# An antibody Fv against a Methylobacterium DUF1902 domain-containing protein

Target sequence: MLKFQLRILHRRTTNGGMDTHSEWLTVRTTTEAVAQAEERISQVLAGQAGIGMLSDERDTLIWSVRHDLPKPTDLG

Starting Fv, with heavy and light chains each numbered sequentially: VH: QVQLVQSGAEVKKPGSSVKVSCKASGGTFSELIIGWVRQAPGQGLEWMGVIIPFIDATDYPQRFQGRVTITADESTATAYMELRSLRSDDTAVYYCARDDGGRNSLFYFAYWGQGTLVTVSS VL: DIQMTQSPSSLSASVGDRVTITCRASDMETLYFNWYQHKPGEAPKLLIYSNSNLATGVPSRFSGSGSGTDFTLTINNLQPEDFATYYCQQMSAVSLSFGGGTKVEIK

A model of the two together, with the target as the first chain:
């Protein structure tokens, strides 16, 4: 099993600053780590924009994503 | 190409405020991480804060909390840094800087503005 | 805020020398170090990002290394244009800070 640290940077709603959520992922492959990270980013951000960062046990960044807010649905 | 252009030098009195602008070109403004750094005469580089426009979030070192406000206007691709309650030791060159906006771009400053001298004197 | 200790504060070296500059962060949460070169009258210039990656256009005589809270910038085969002050900058997820700088002077 491989270990990766997922960090999710997001807006702090109380004052507009930044907070970081951090958790470990234990998976069989790097591909699984990215897939699990994408799922967790969506869950943690819950519709907010943020930055996901995935690093290995040596703190080498292996993947990151800028998670934008979904655009409003056009009612046209 | 990529360019950060700052507003011109300012002379201010103690107790007043200053607002420095930083217009970004090249790339997509909302994807940038934009920081502000100053250097007082004879001193090193000092971090003042950062803004991440696409998440609408800012962060500041504790010593600047309450005195500095960093904002961004996506429609004009311009970031602003306002420093309030100016003192003579705020005399410095103020720089804006940005990352390269890429997927692996995390809080490093690949591009810098030309600097804005702010002089605070009585 | 994370404190940064950069050493030495200045050094003198000859063209062709190898010089080493170190940075230490006060907090184990530091993820990356970046390195900048700053010359009088110019904006700072990024040299190394994310510990060891050379920025665009930076000669390979510059290298970065280290782990945890201790990081090193090495300049091999020092050239006259390398006269400058060098700054490390740490990144943790929500905290940024600069070292105090190292002025590199030619003997």
């Amino acid at each position: 099993m491989l270990k990766f640290q997922l960090r999710i940077l997001h807006r702090r709603t109380t004052n507009g600053g930044m907070d970081t959520h951090s958790e470990w992922l234990t998976v069989r492959t790097t591909t699984e780590a990215v897939a699990q990270a994408e799922e967790r980013i969506s869950q943690v951000l819950a519709g907010q924009a943020g930055i996901g960062m995935l690093s290995d046990e040596r703190d080498t960044l292996i993947w990151s994503v800028r998670h934008d807010l979904p655009k409003p649905t056009d009612l046209g | 190409q990529v360019q950060l252009v700052q507003s011109g030098a300012e002379v201010k009195k103690p107790g007043s405020s200053v607002k420095v602008s930083c217009k970004a070109s090249g790339g997509t403004f909302s994807e940038l991480i934009i920081g502000w750094v100053r250097q007082a005469p004879g001193q090193g580089l000092e971090w003042m804060g950062v803004i991440i426009p696409f998440i609408d979030a800012t962060d500041y070192p504790q010593r600047f909390q309450g005195r500095v406000t960093i904002t961004a206007d996506e429609s004009t691709a311009t970031a602003y840094m306002e420093l309030r309650s100016l003192r003579s030791d705020d005399t410095a060159v103020y720089y804006c800087a940005r990352d390269d906006g890429g997927r692996n771009s995390l809080f490093y400053f690949a591009y810098w503005g030309q600097g804005t001298l702010v002089t605070v004197s009585s | 805020d994370i404190q940064m200790t950069q050493s030495p504060s200045s050094l003198s070296a000859s063209v062709g020398d190898r010089v080493t500059i170190t940075c230490r962060a006060s907090d184990m949460e530091t993820l990356y170090f970046n390195w900048y070169q700053h010359k009088p009258g110019e904006a700072p210039k990024l040299l190394i990002y994310s510990n060891s990656n050379l920025a665009t256009g930076v000669p390979s005589r510059f290298s970065g290394s280290g782990s945890g809270t201790d990081f090193t910038l090495t300049i091999n085969n020092l050239q006259p244009e390398d006269f400058a002050t060098y700054y490390c900058q740490q990144m943790s997820a929500v905290s940024l800070s600069f070292g105090g700088g190292t002025k590199v002077e030619i003997k």

All structures and outcomes described here were computed, and none was measured.

## The CDR3 loops

Round 1 combined heavy Asn104His + light Ser92Arg. Asn104 had only grazed target Leu61 and Ser64, and Ser92 had no steady contact. Predicted binding was enhanced, and this became the parent sequence. His104 packed against target Trp63 and Val65 and hydrogen-bonded with Ser64, while Arg92 stayed out of contact. The histidine was the likelier contributor, since its ring offers both a flat face and polar nitrogens, though it was not tested alone.

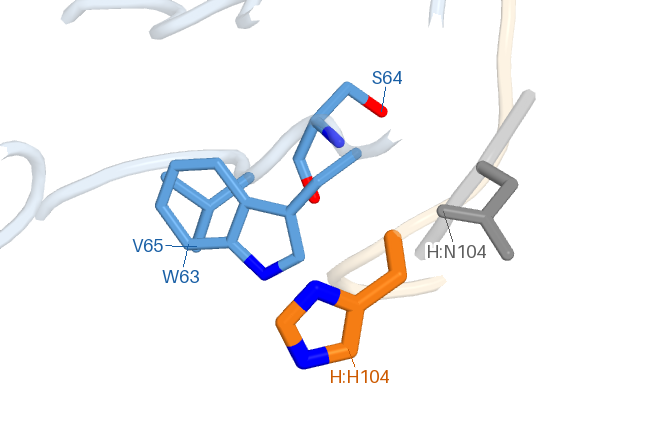
Heavy Asn104His by target Trp63, Ser64 and Val65, with the old binder overlaid on the new pose (old side chain gray, new orange, target blue). Only one of the repeated predictions is pictured each time, with dashes for its possible hydrogen bonds; some don't hold up in repeat predictions, and the text doesn't count them.

## CDR-H2 and the surrounding loops

Round 2 tried heavy Ile55Asn + His104Tyr. Ile55 had rested on target Ala49 and Gly50, and His104 on Trp63 through Val65. The result was likely a far poorer binder than the parent. No reliable pose emerged, so contacts could not explain the loss.

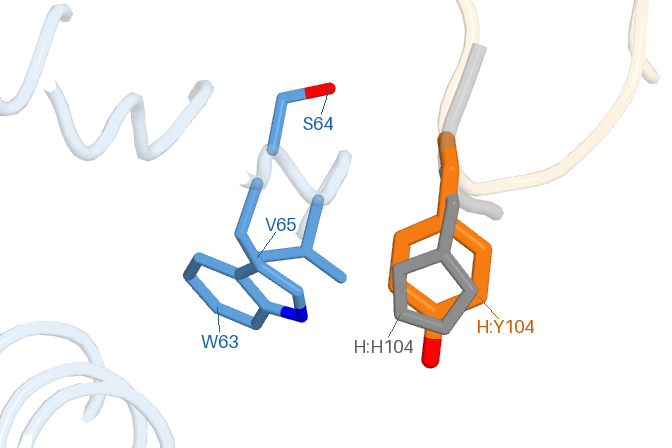
Heavy His104Tyr with target Trp63, Ser64 and Val65.

Round 3 made heavy Ala57Lys + light Ser50Gly. Ala57 had lain against target Arg11 and Met18, while Ser50 brushed Leu61. This variant was predicted to underperform the parent badly, and its placement was again uncertain. A long, positive lysine beside target Arg11 may have been unwelcome.

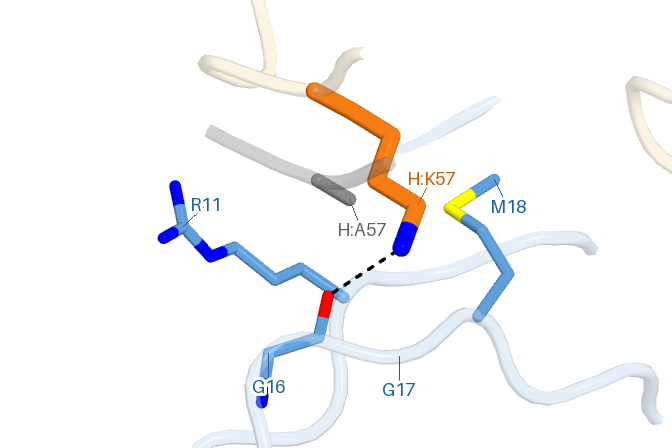
Heavy Ala57Lys with target Arg11, Gly16, Gly17 and Met18.

Round 4 brought heavy Phe54Ile + Ile55Leu + light Ala93Gly. Phe54 had covered target Ala49 through Ile51, Arg66, Leu69 and Pro70; Ile55 touched Ala49 and Gly50, and Ala93 touched Thr20. The set was a large predicted loss. Ile54 contacted only target Ile51, Arg66 and Asp68, Leu55 spread toward Leu9, His10 and Met18, and Gly93 lost contact. I suspect the smaller isoleucine could not replace a broad aromatic face.

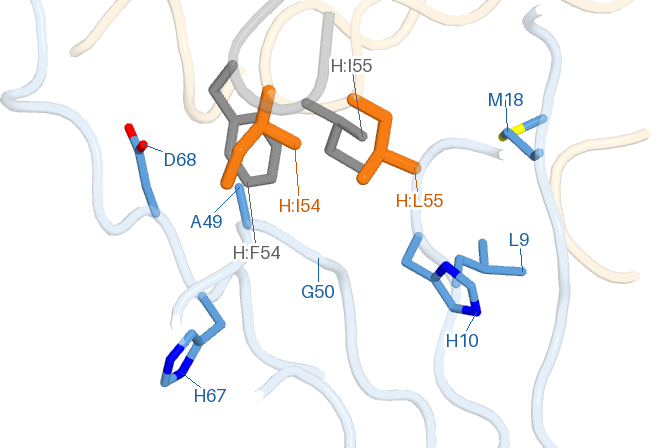
Heavy Phe54Ile + Ile55Leu with target Leu9, His10, Met18, Ala49, Gly50 and Asp68.

Round 5 paired heavy His104Tyr + light Val94Thr. His104 had held target Trp63 through Val65, and Val94 had packed on Leu9 and Met18. The computed call was a loss. Tyr104 kept only the Val65 contact, without the Ser64 hydrogen bonds, and Thr94 barely reached the target. Tyrosine cannot mimic histidine's ring nitrogens, and threonine puts a hydroxyl on a greasy patch; either could have mattered.

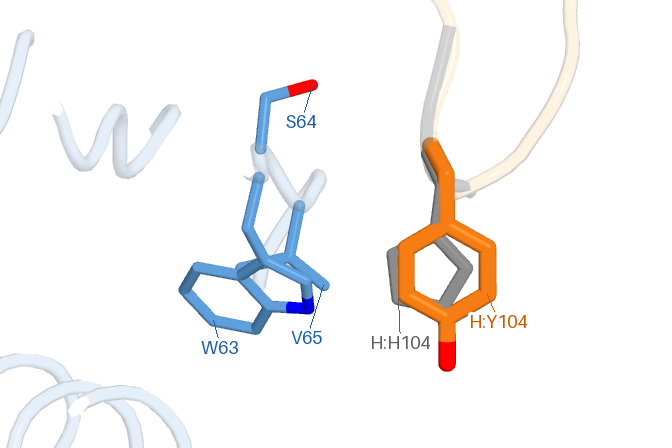
Heavy His104Tyr beside target Trp63, Ser64 and Val65.

Round 6 introduced heavy Phe54Leu + Gly102Pro. Phe54 had bridged target Ile51, Arg66 and their neighbours, and Gly102 had made a backbone hydrogen bond to Arg66. Predicted binding diminished sharply, with no trustworthy pose. Losing the ring or stiffening CDR-H3 with proline were both plausible causes.

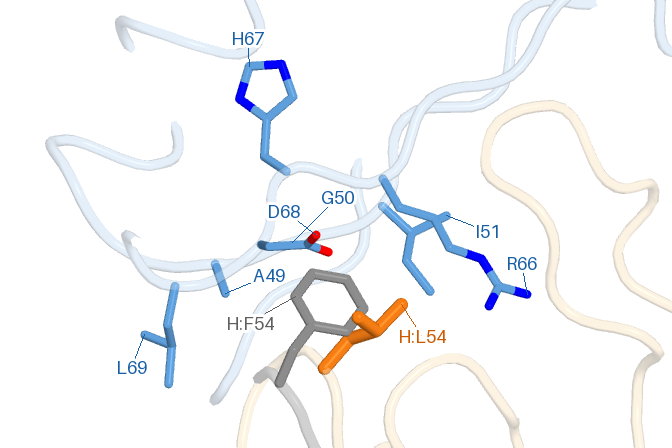
Heavy Phe54Leu with target Ala49 through Ile51 and Arg66 through Leu69.

Round 7 tested heavy Ile55Leu + Thr58Ala. Ile55 had sat on target Ala49 and Gly50, and Thr58 had bonded backbone to backbone with Gly16. The variant was likely on par with the parent, which was retained. Leu55 kept both contacts and added target Leu9, while Ala58 kept the Gly16 bond, which needs no side chain. This tolerance made Ile55Leu an unlikely culprit in round 4.

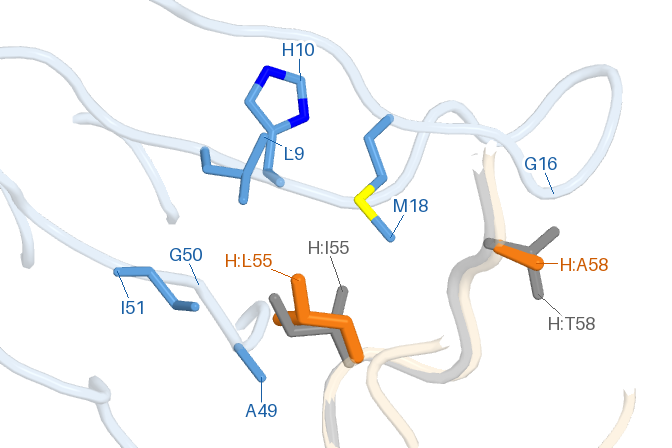
Heavy Ile55Leu + Thr58Ala with target Leu9, Gly16, Ala49 and Gly50.

## Across the three heavy-chain loops

Round 8 made heavy Ser30Leu + Phe107Leu. Ser30 had skimmed target Leu69 and Pro70, and Phe107 had packed against Ile51 and Met53. The variant was predicted to match the parent. Leu30 found no steady partner and Leu107 made only glancing contact, suggesting that the Phe107 packing contributed little.

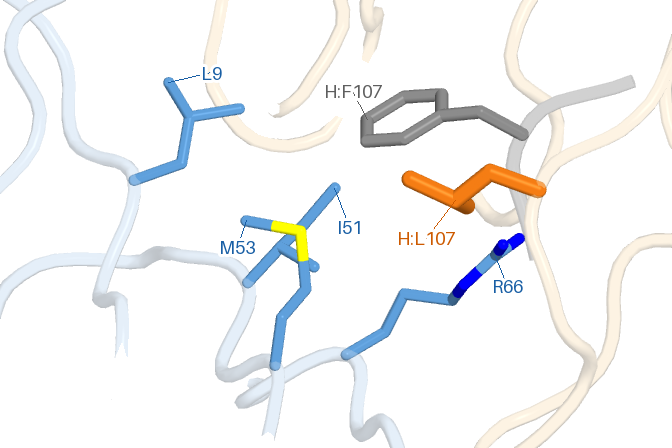
Heavy Phe107Leu with target Leu9, Ile51, Met53 and Arg66.

Round 9 combined heavy Asp56Leu + Arg103Met + light Leu31Arg. Asp56 had formed a salt bridge with target Arg11, Arg103 had touched Val65 and paired with the Arg66 backbone, and Leu31 had leaned on Arg7. This was a predicted loss. Leu56 kept a backbone bond but could not form the salt bridge, Met103 bonded to target Ser64 instead of Arg66, and Arg31 left Arg7, perhaps through charge repulsion. Heavy His104 also lost target Trp63, so no single cause stood out.

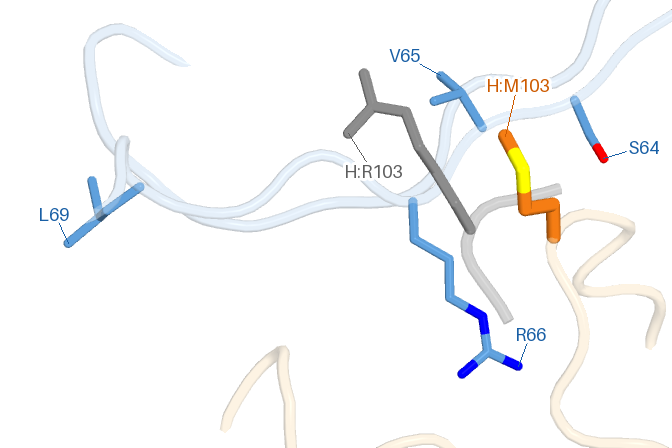
Heavy Arg103Met with target Ser64, Val65, Arg66 and Leu69.

Round 10 tried heavy Phe54Leu + Ile55Pro + Asp59Pro. Phe54 and Ile55 had shared the patch around target Ala49 and Gly50, and Asp59 had grazed Met18. The modelled verdict was a loss. The antibody adopted a different pose, with Leu54 barely at target Arg7, Pro55 on Thr20 and Pro59 out of contact. Two prolines and a missing ring probably changed the surface that CDR-H2 presented.

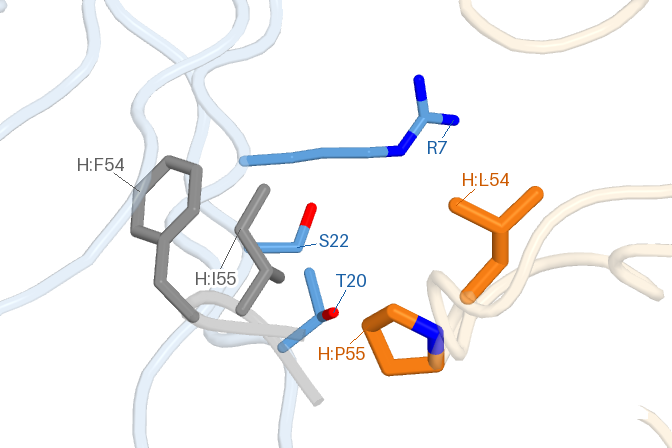
Heavy Phe54Leu + Ile55Pro with target Arg7, Thr20 and Ser22, the old binder overlaid on the new pose.

Round 11 paired heavy Thr58Asp + Phe107Tyr. Thr58 had bonded to the target Gly16 backbone, and Phe107 had touched Ile51 and Met53. Predicted binding was preserved, and the parent stayed. Asp58 lost its bond, Tyr107 disengaged, and the salt bridge from heavy Asp56 to target Arg11 vanished. The contacts did not explain why this cost so little.

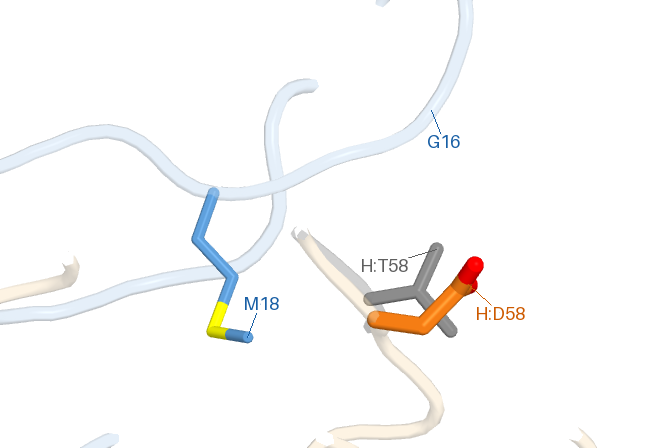
Heavy Thr58Asp with target Gly16 and Met18.

Round 12 introduced heavy Ser30Arg + Glu31His + Asp59Glu. Ser30 had brushed target Leu69 and Pro70, Glu31 had touched Leu69 and bonded through its backbone to Arg66, and Asp59 had grazed Met18. The result was likely a better binder and became the parent. Arg30 formed a salt bridge with target Asp68, and His31 hydrogen-bonded to Asp68 while keeping the Arg66 bond. Glu59 remained marginal. Trading an acid for donors beside a target carboxylate was the probable benefit, though the swaps were not separated.

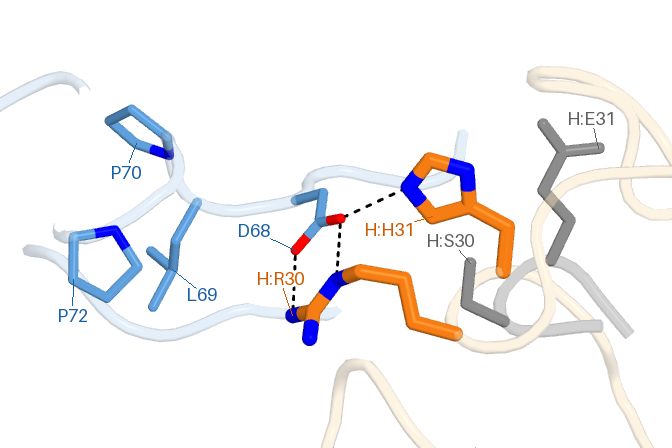
Heavy Ser30Arg + Glu31His with target Asp68, Leu69, Pro70 and Pro72.

Round 13 made heavy Thr58Ala + Leu106Phe. Thr58 had paired with the target Gly16 backbone, and Leu106 had touched only Leu61. This variant was predicted to outperform the parent and replaced it. Ala58 kept the backbone bond, while Phe106 lay along target Leu61, Ile62, Trp63 and Ser64. Since Thr58Ala had been part of a neutral pair in round 7, the ring's wider coverage was the likelier explanation.

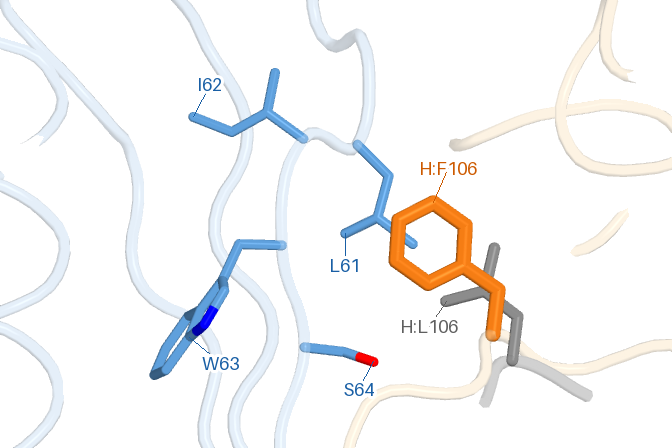
Heavy Leu106Phe with target Leu61, Ile62, Trp63 and Ser64.

Round 14 tested heavy Ile55Trp + Phe107Tyr. By then Ile55 nestled among target His10, Arg11 and Ala49 through Ile51, and Phe107 touched Leu9 and Ile51. The pair was a large predicted loss. Trp55 reached more residues, but Tyr107 disengaged, heavy Arg30 lost its bridge to target Asp68, and heavy Ile52 and Phe54 each lost a contact. Phe107Tyr had been tolerated in round 11, so the bulky indole may have displaced its neighbours.

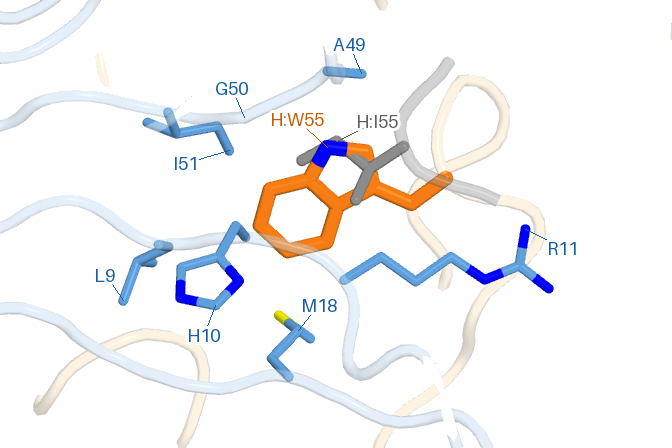
Heavy Ile55Trp with target Leu9 through Arg11, Met18 and Ala49 through Ile51.

Round 15 combined heavy Ile52Val + Arg103Tyr + Ser105Asn. Ile52 had packed on target Met18 and Ile51, Arg103 had touched Val65, and both Arg103 and Ser105 had made backbone bonds to Arg66. The computed call was no change, so the parent stood. Val52 lost Ile51 and Asn105 lost its bond, but Tyr103 kept the backbone pairing and added packing on Arg66, which may have compensated.

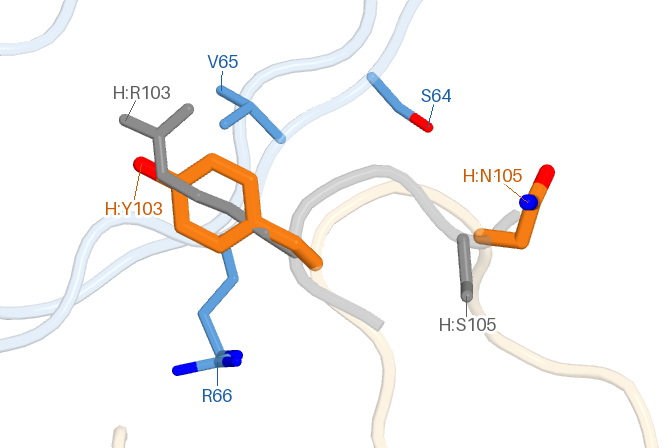
Heavy Arg103Tyr + Ser105Asn with target Ser64, Val65 and Arg66.

## CDR-L1 alongside the heavy chain

Round 16 paired heavy His31Trp + light Leu31Phe. His31 had hydrogen-bonded to target Arg66 and Asp68, and Leu31 had rested on Arg7. Predicted binding held level, and neither swap was kept. Trp31 preserved both bonds, consistent with its also having a ring NH, and Phe31 simply took over the Arg7 contact.

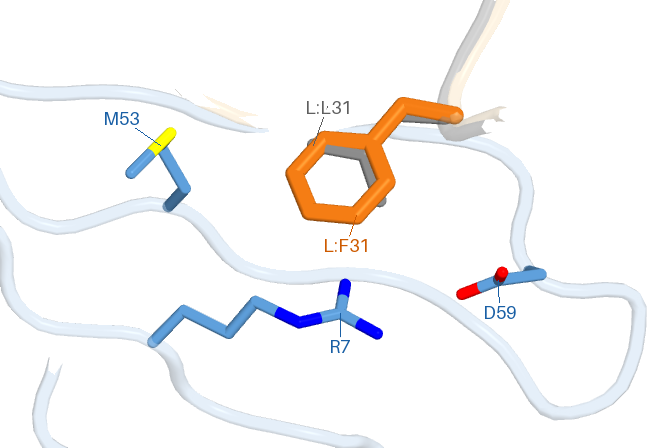
Light Leu31Phe with target Arg7, Met53 and Asp59.

Round 17 tried heavy Gly101Ser + light Leu31Phe. Gly101 had barely reached target Arg66, and Leu31 had packed on Arg7. This was likely a poorer binder than the parent. Ser101 gained a backbone bond to Arg66 and Phe31 added target Met53 and Leu61, but heavy Arg103 lost its hold on Val65 and Arg66, and heavy His104 lost Trp63. With Phe31 tolerated in round 16, I suspect that replacing the flexible glycine distorted CDR-H3.

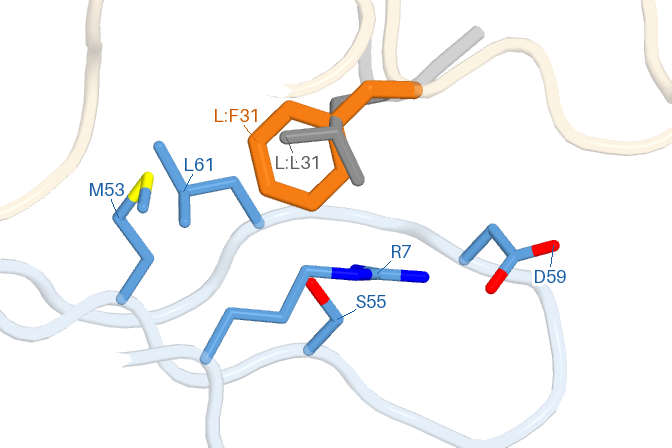
Light Leu31Phe with target Arg7, Met53, Ser55, Asp59 and Leu61.

## The whole interface

The best design came from round 13 and carried heavy Ser30Arg + Glu31His + Thr58Ala + Asp59Glu + Asn104His + Leu106Phe + light Ser92Arg. It was predicted to bind far better than the starting Fv, with a confidently modelled interface.

Final sequence: VH: QVQLVQSGAEVKKPGSSVKVSCKASGGTFRHLIIGWVRQAPGQGLEWMGVIIPFIDAAEYPQRFQGRVTITADESTATAYMELRSLRSDDTAVYYCARDDGGRHSFFYFAYWGQGTLVTVSS VL: DIQMTQSPSSLSASVGDRVTITCRASDMETLYFNWYQHKPGEAPKLLIYSNSNLATGVPSRFSGSGSGTDFTLTINNLQPEDFATYYCQQMRAVSLSFGGGTKVEIK

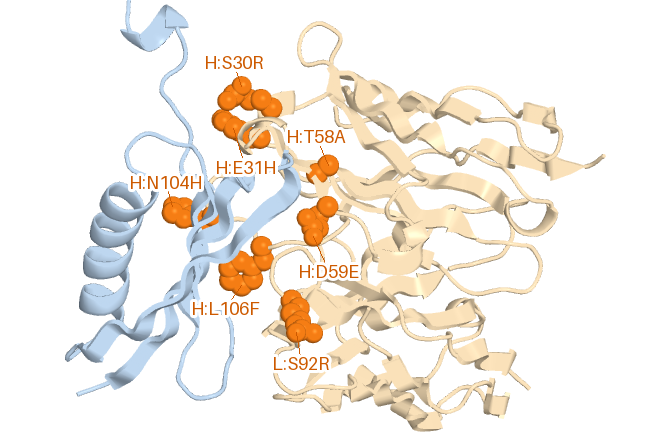
The final complex, with the target pale blue, the binder pale orange and side chains that differ from the start as orange spheres.

The predictions favored a CDR-H3 lying along target Leu61 through Arg66, with histidine at heavy 104, phenylalanine at heavy 106 and the glycines at heavy 101 and 102 intact. Target Arg66 was the hub, taking several backbone bonds and a salt bridge from heavy Asp99. Target Asp68 suited a positive residue at heavy 30 and a ring donor at heavy 31.

In CDR-H2, they favored phenylalanine at heavy 54, a medium aliphatic residue at 55, and aspartate at 56 and alanine at 57 facing target Arg11. Nonpolar residues at light 31 and 94 suited target Arg7 and the Leu9/Met18 patch, respectively. Heavy 58, 103 and 107 appeared more forgiving.

The swaps to avoid, though all were tested in combination, were removal of the heavy Phe54 ring, tryptophan or asparagine at heavy 55, tyrosine at heavy 104, prolines in the contacting loops, and positive charges beside target Arg7 or Arg11. Extra contacts did not improve the predictions when they came at the cost of these anchors.